The target is uL30, a protein of the large ribosomal subunit, from an unclassified Chloroflexota bacterium. The site spans two helical stretches and a neighboring strand, mixing hydrophobic side chains with exposed backbone.

Target sequence: MSEQNNAAATGDKQIKVTLLKSPIRSRGNHKDTIKSLGLHRINDSHVLPDNPAVRGMVNTVRQWVKVEEV

The binder is a 124-residue nanobody, numbered sequentially along its chain, as is the target.

Starting nanobody: QVQLVESVGGLVQPGDSLRLSCAASGPAFLVKSMAWFRQVPGKEREFVSHIFGKDIALYADSVEGRFTISRDSAKRTVYLQMNTLAPEDTAAYYCAASSLDSVLGYRAEYMDSWGQGTLVTVSS

Predicted starting complex, target first:
């Protein structure tokens, strides 16, 4: 199955964020950030807008997530 | 059931500022995050801004740097400070609330409740 690209024709850049490690042992600020990304268990993923706010959240938890441009 | 009451919009000139507010009533678990959308007649409702988590703010590219979303400490009233308004910002502005407390609320389909809309007109 192909990953979602610019099919929405919105002009917005998007990234796919996937949780690769369990957040159960993560400390509070990292756990809060993973939760804010809508990620709860390993292999959860979401296609999100590629903007500074999302990038900041992803960078905070980069040890737990994979990021793919779409 | 959540009720959302938006402030009165307005007619302004290009370059002006306007602040919208929206107060929520109802069960708190249904108002975990709040957002602003807007709609020009004949077009689909467009995301403007979303505030969630520990007041993390997300903005549409078209308004970033000009608009600021905030909410009060009880998290029941959301505000949208709109600076440097341009004719393309003319729209009906809608407040929305979601039971999701995450970035996903930038999508309209994740909103559980909507306000009635308030018209903002920026003269051309």
């Amino acid at each position: 199955m192909s990953e979602q690209n610019n099919a929405a024709a919105t002009g917005d850049k998007q990234i796919k964020v996937t949780l690769l490690k369990s957040p159960i042992r993560s400390r509070g600020n990292h756990k809060d950030t993973i939760k804010s990304l809508g990620l709860h268990r390993i292999n959860d993923s979401h296609v999100l807008p590629d903007n500074p706010a999302v990038r900041g959240m992803v960078n905070t938890v980069r040890q737990w997530v994979k990021v793919e441009e779409v | 059931q959540v009720q959302l009451v938006e402030s009165v919009g307005g007619l302004v000139q290009p370059g002006d500022s306007l602040r919208l507010s929206c107060a929520a009533s109802g069960p708190a678990f249904l108002v975990k995050s709040m957002a602003w959308f807007r709609q020009v007649p004949g077009k689909e409702r467009e995301f403007v801004s979303h505030i969630f988590g520990k007041d993390i703010a997300l903005y549409a590219d078209s308004v970033e740097g000009r608009f600021t979303i905030s909410r009060d400490s009880a998290k029941r009233t959301v505000y949208l400070q709109m600076n440097t308004l341009a004719p393309e910002d003319t729209a009906a502005y809608y407040c929305a609330a979601s039971s999701l407390d995450s970035v996903l609320g930038y999508r309209a389909e994740y909103m559980d409740s909507w306000g009635q809309g308030t018209l903002v007109t920026v003269s051309s």

All structures and binding effects here are computed predictions, with no experimental measurements behind them. Each step is compared with the reference, meaning the best design so far, which is initially the starting nanobody. Substitutions are always in the binder, and target residues are marked as such.

## Step 1: CDR2 and CDR3

With A57G, Y59W and M111I, the nanobody is expected to bind about as well as the reference, which stays in place. The pose shifts, and W59 rests against target P52, where Y59 only grazed target N51. Position 57 still brushes target A53, and 111 has no lasting contact either way. Aromatic rings suit proline, but the new contact brings no net gain here.

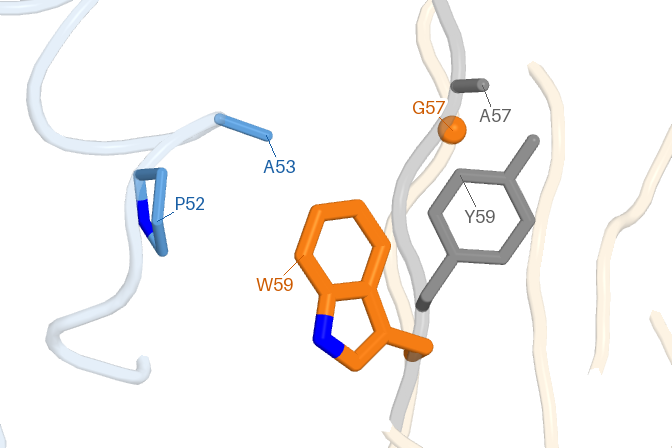
Y59W and A57G near target P52 and A53, with old side chains in gray, new ones in orange and target residues in blue. Dashes in these pictures mark polar contacts in a single prediction; a bond that most other predictions lack is treated as absent in the text.

## Step 2: CDR2

A57G and Y59W on their own are expected to make a weaker binder. Their light contacts with target A53 and N51 give way to an uncertain placement of the nanobody. The only difference from step 1 is the absence of M111I, so that substitution seems to help this combination, though no contact explains how.

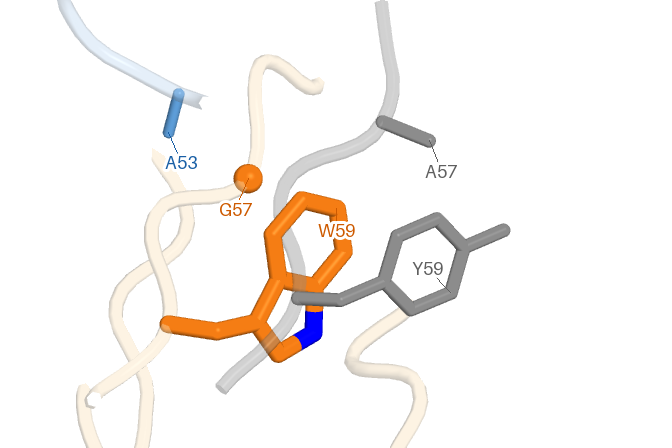
Y59W and A57G, drawn with target A53.

## Step 3: CDR3

A weaker binder is expected from D101H with S102E. In the reference, D101 skims target K35 and S36, and S102 sits against target S36. The variant has no reliable pose. Removing an acid near the lysine may cost something, or glutamate may be too long for the serine's place.

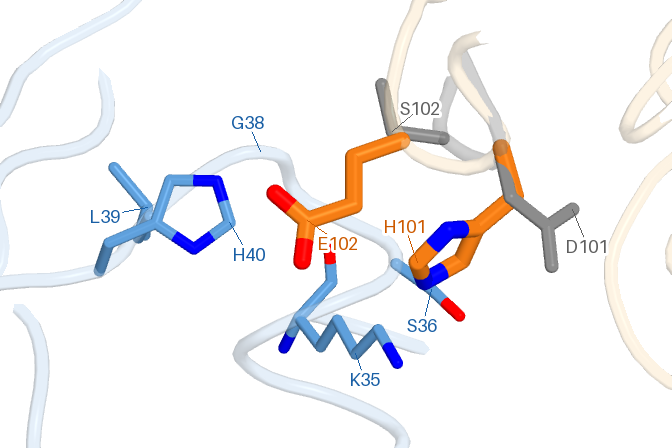
S102E and D101H overlaid on the reference pose, near target K35, S36 and H40.

## Step 4: CDR2 and CDR3

The combination F52L, L58R and Y106R is expected to be a weaker binder. F52 covers target S36 and M57, L58 lies loosely by target P49, N51, A53 and V54, and Y106 touches target P49 while hydrogen bonding to the backbone of target V47. The variant cannot be placed with confidence, perhaps because the arginines bring charge to a largely nonpolar surface.

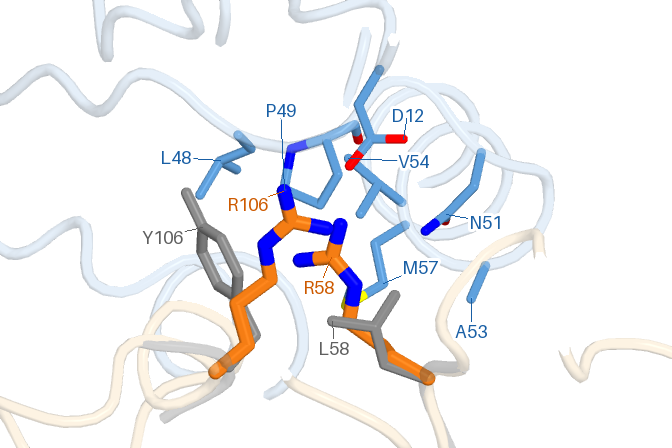
Y106R and L58R overlaid on the reference pose, near target L48, P49, N51 and V54.

## Step 5: CDR2 and CDR3

F52S plus V103L gives what is expected to be a weaker binder. V103 is central in the reference: its backbone hydrogen bonds to that of target S36, and its side chain nestles among target L37, L48 and M57. Leucine could crowd that spot, while serine gives up F52's cover of target M57. No dependable pose emerges to distinguish these explanations.

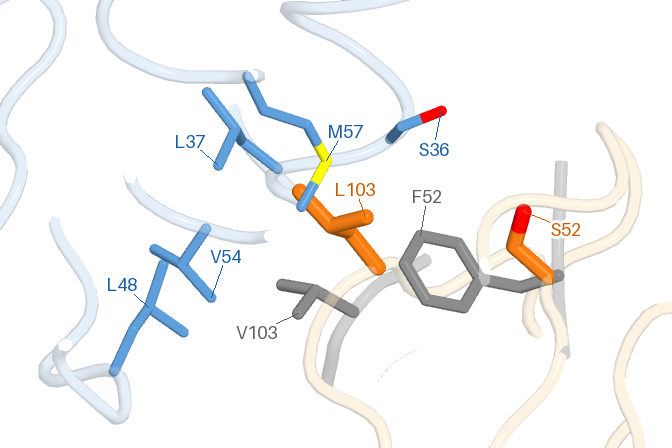
V103L and F52S overlaid on the reference pose, near target S36, L37, L48 and M57.

## Step 6: CDR3

With V103Y and Y106F, we expect a weaker binder. Tyrosine is much bulkier than the valine between target L37, L48 and M57, and phenylalanine lacks the hydroxyl that can bond to the backbone of target V47. The binding geometry becomes uncertain. Crowding at 103 is plausible, but neither change is isolated.

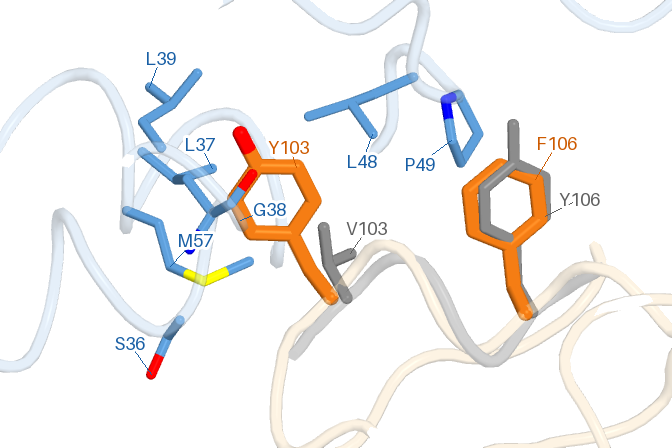
V103Y and Y106F overlaid on the reference pose, near target L37, L48, P49 and M57.

## Step 7: CDR2 and CDR3

The F52M, Y106K variant is expected to be a weaker binder. Flexible chains replace the rings that lie against target S36, M57 and P49, and no clear pose results. Methionine stays hydrophobic, but lysine is probably a poor stand-in for a flat ring beside a proline.

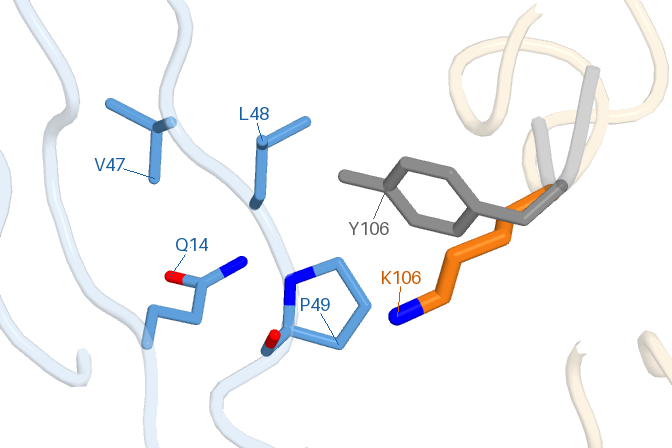
Y106K overlaid on the reference pose, near target V47, L48 and P49.

## Step 8: CDR2 and CDR3

Pairing F52G with Y106L is expected to produce a weaker binder. Glycine leaves no side chain to meet target S36 and M57. Leucine keeps 106 nonpolar, but offers neither a ring for target P49 nor a hydrogen bond for target V47. The lost surface may be why the nanobody finds no convincing position.

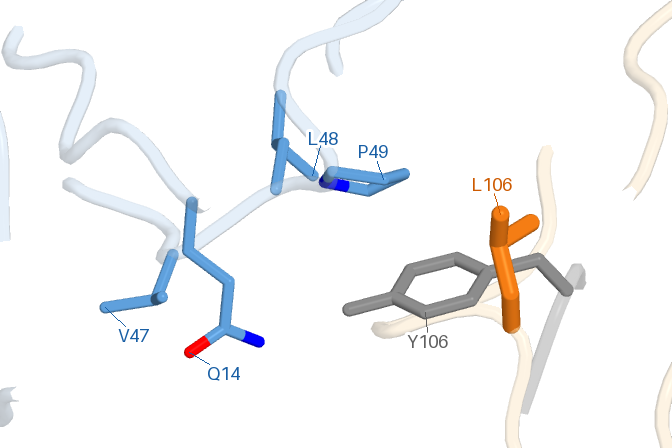
Y106L overlaid on the reference pose, near target V47, L48 and P49.

## Step 9: CDR2

F52T and I56T together are expected to yield a weaker binder. Both original residues face target S36 and M57, F52 closely and I56 only at the margin. The variant's pose is unresolved. Small, polar threonines would likely cover the methionine less well.

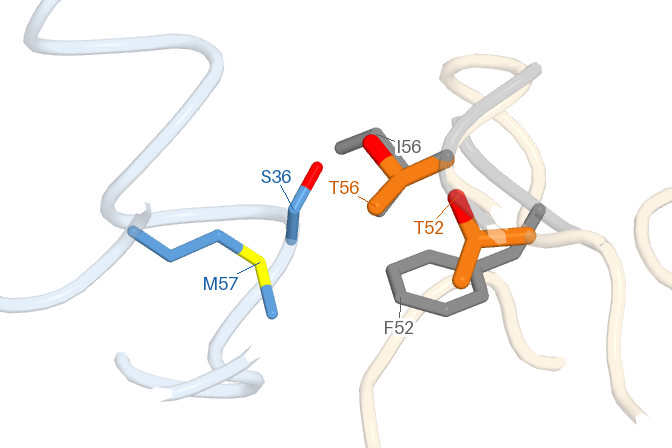
F52T and I56T overlaid on the reference pose, near target S36 and M57.

## Step 10: CDR2 and CDR3

For K54N with S102R, the expectation is a weaker binder. Neutral asparagine cannot keep K54's salt bridge to target D32. Arginine puts a long, positive chain where serine meets target S36, close to target K35. Either could matter, and the predicted placement is too unreliable to say which.

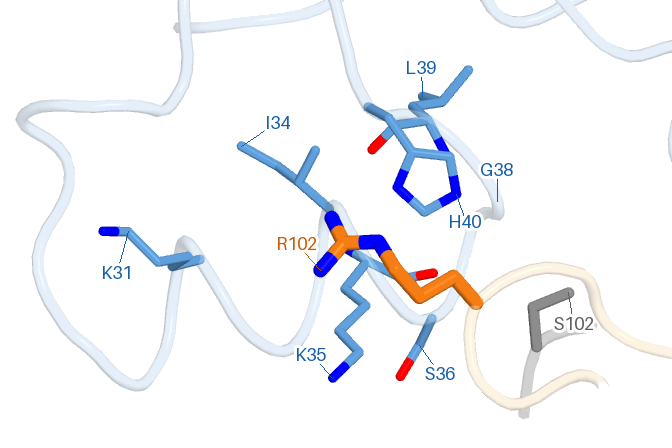
S102R overlaid on the reference pose, near target K31, K35 and S36.

## Step 11: CDR2

With F52L and L58I, the nanobody is expected to be a stronger binder, and it becomes the reference. I58 sits firmly against target P49, N51 and V54, which L58 only skimmed. L52 just reaches target S36 and lets go of target M57. The pose shifts: Y59 gains a backbone hydrogen bond to target N51, and framework D61 settles against target D12 with another.

The salt bridge from K54 to target D32 disappears, so this pose evidently does without it. Isoleucine's branching and the smaller residue at 52 may together let CDR2 seat more closely.

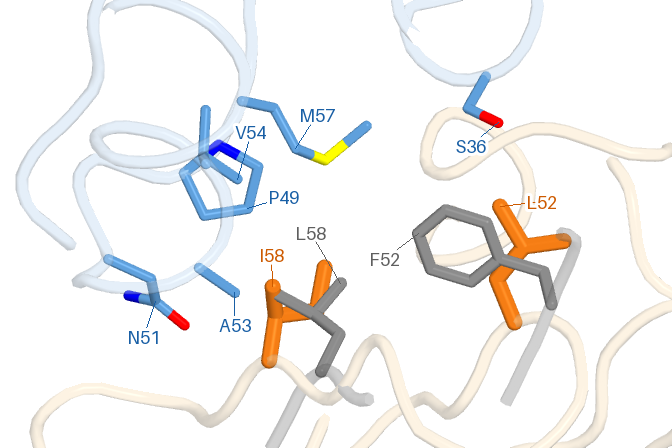
L58I and F52L among target S36, P49, N51, V54 and M57.

## Step 12: CDR2 and CDR3

Y59K with L104I is expected to make a much weaker binder. In the reference, Y59 makes its backbone hydrogen bond to target N51, and L104 lies across target G38 and H46. The variant lacks a credible pose. Lysine could in principle keep a backbone bond, so the lost ring or the earlier branch point of isoleucine may be responsible.

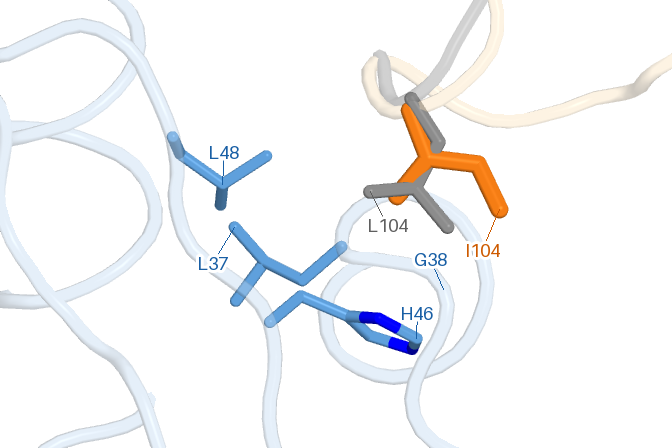
L104I overlaid on the reference pose, near target L37, G38, H46 and L48.

## Step 13: CDR2 and CDR3

A stronger binder is expected from A57G, Y59W and Y106F, and all three carry forward. W59 keeps the backbone hydrogen bond to target N51 and adds close contact with target N51 and P52. F106 loses the bond to target V47 but stays against target L48 and P49, while G57 still only brushes target A53. Framework D61 and E64 gain salt bridges to target K13.

The ring at 106 thus appears to matter more than its hydroxyl in this pose. A57G and Y59W fared differently in step 2, so their value probably depends on the pose from step 11, on F106, or on both.

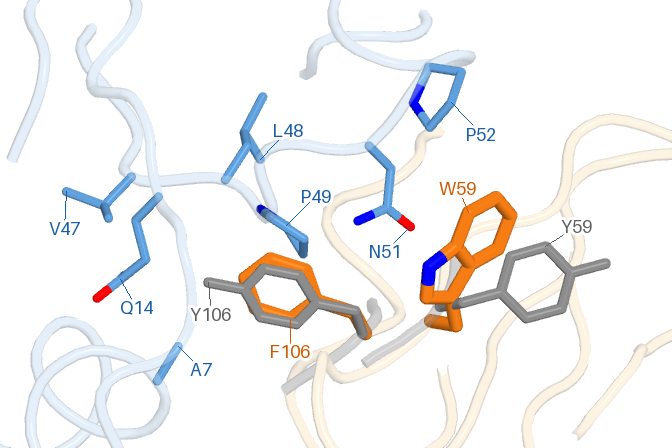
Y106F and Y59W beside target V47, L48, P49, N51 and P52.

## Step 14: CDR2 and CDR3

The D55N, M111I variant is expected to be a stronger binder and takes over as the reference. Neither position touches the target consistently, before or after, and V103 even loses its contact with target M57. The contacts do not explain this result. An indirect effect on loop shape or charge is possible, and would fit the hint about M111I from steps 1 and 2.

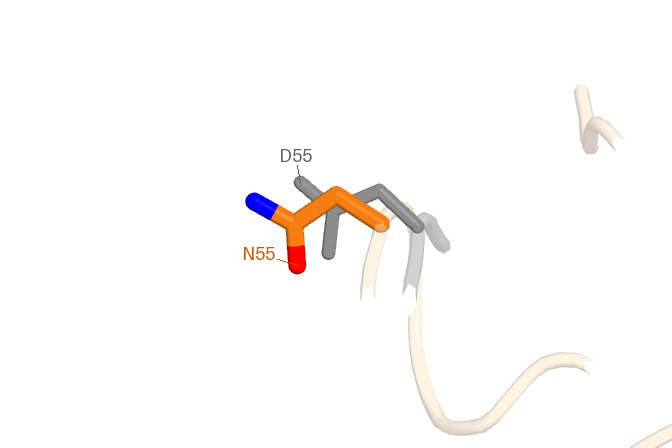
D55N, with no target residue close enough to be drawn.

## Step 15: CDR3

D101K, L104Y and Y110G are expected to leave a much weaker binder. D101 lies at the edge of target K35 and S36, L104 covers target G38 and H46, and Y110 grazes target H46. No trustworthy pose remains. Repulsion between lysines, crowding at 104 and a floppier loop are all possible causes.

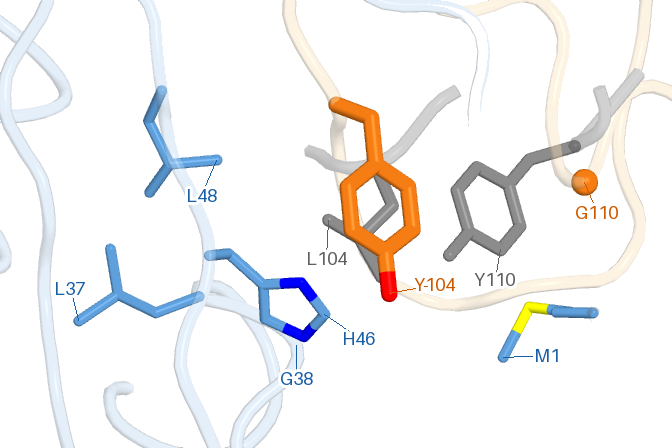
L104Y and Y110G overlaid on the reference pose, near target G38, H46 and L48.

## Step 16: CDR2 and CDR3

With L52Y, S102I and Y110D, expect a much weaker binder. The nanobody adopts a different pose. L52 and S102 both rest on target S36 in the reference, whereas Y52 moves to target V54 and I102 only skims target K35 and S36. Position 110 trades a faint contact with target H46 for faint ones with target K35 and H40. The larger side chains may not fit around the serine.

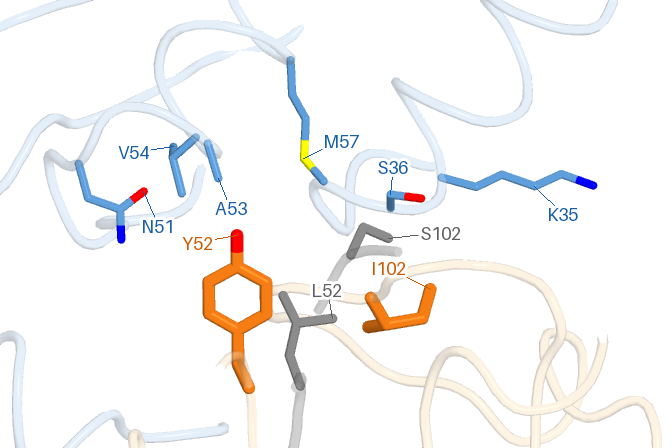
L52Y and S102I near target K35, S36 and V54, with the reference binder overlaid on the new pose.

## Step 17: CDR2 and CDR3

I56V combined with L104D is expected to be a much weaker binder. Valine is a modest trim of a residue that hardly reaches target A53 and M57. Aspartate replaces the leucine over target G38 and H46 with a short, charged group that is costly to shield from water. That makes it the likelier reason the pose becomes uncertain, though it is not tested alone.

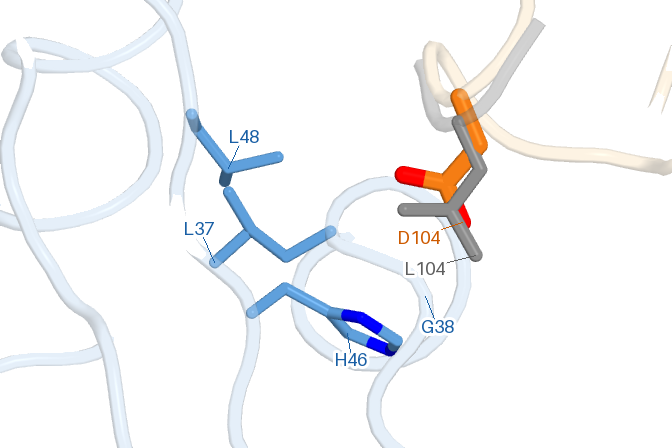
L104D overlaid on the reference pose, near target L37, G38 and H46.

## Step 18: CDR2 and CDR3

A much weaker binder is the expected result of W59S and E109S. W59 covers target N51 and P52, while E109 has no persistent contact. The variant cannot be positioned reliably. Serine retains the backbone that bonds to target N51 but cannot replace the indole's surface, so losing the ring is the more direct explanation.

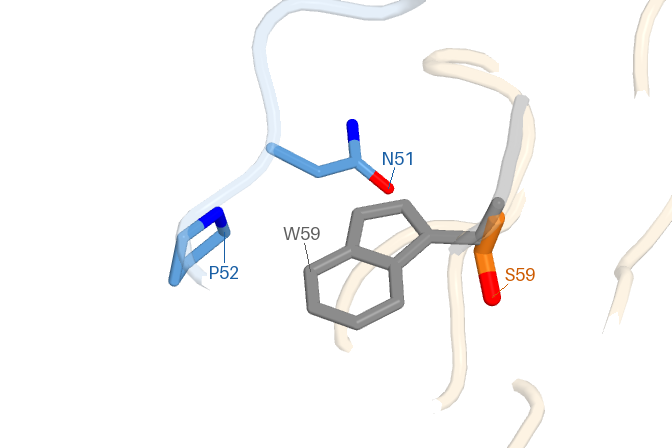
W59S overlaid on the reference pose, near target N51 and P52.

## Step 19: CDR2 and CDR3

I58W with L104E is expected to give a much weaker binder. Tryptophan may be too large for isoleucine's place against target P49 and N51, and glutamate puts a charge where leucine meets target G38 and H46. The variant has no well-defined pose, so the two effects cannot be separated.

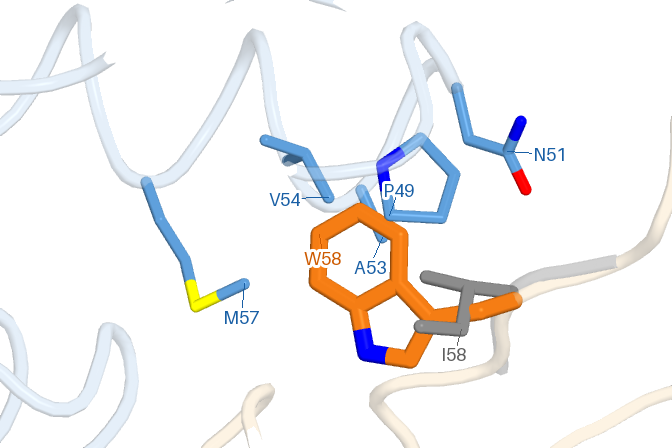
I58W overlaid on the reference pose, near target P49, N51 and V54.

## The resulting design

The best design is the one from step 14, carrying F52L, D55N, A57G, L58I, Y59W, Y106F and M111I. It is expected to be a much stronger binder than the starting nanobody, and its interface is predicted with confidence.

Final nanobody: QVQLVESVGGLVQPGDSLRLSCAASGPAFLVKSMAWFRQVPGKEREFVSHILGKNIGIWADSVEGRFTISRDSAKRTVYLQMNTLAPEDTAAYYCAASSLDSVLGFRAEYIDSWGQGTLVTVSS

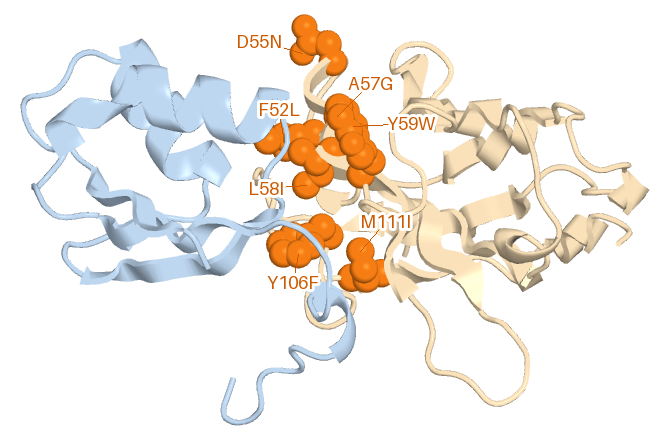
The final complex, with the target in pale blue, the binder in pale orange and side chains that differ from the start as orange spheres.

## What this target wants

In CDR3, the predictions favor a small serine at 102 against target S36, and a compact valine at 103 that touches target L48 while pairing backbones with target S36. They favor leucine at 104 over target G38 and H46, and an aromatic ring at 106 against target L48 and P49, with no need for a hydroxyl.

In CDR2, they favor a medium-sized hydrophobe at 52 beside target S36, isoleucine at 58 against target P49 and N51, and tryptophan at 59 over target N51 and P52. Framework acids D61 and E64 complement target K13, although D61 also sits near the like charge of target D12. N55 and I111 are favored as a pair without any direct contact.

The predictions argue against charge at 58, 104 or 106, extra bulk at 58, 102 or 103, tiny or polar residues at 52, and loss of the ring at 59. Even isoleucine at 104 appears only in a variant expected to bind much more weakly. Since every substitution came with others, these preferences are inferences from combinations.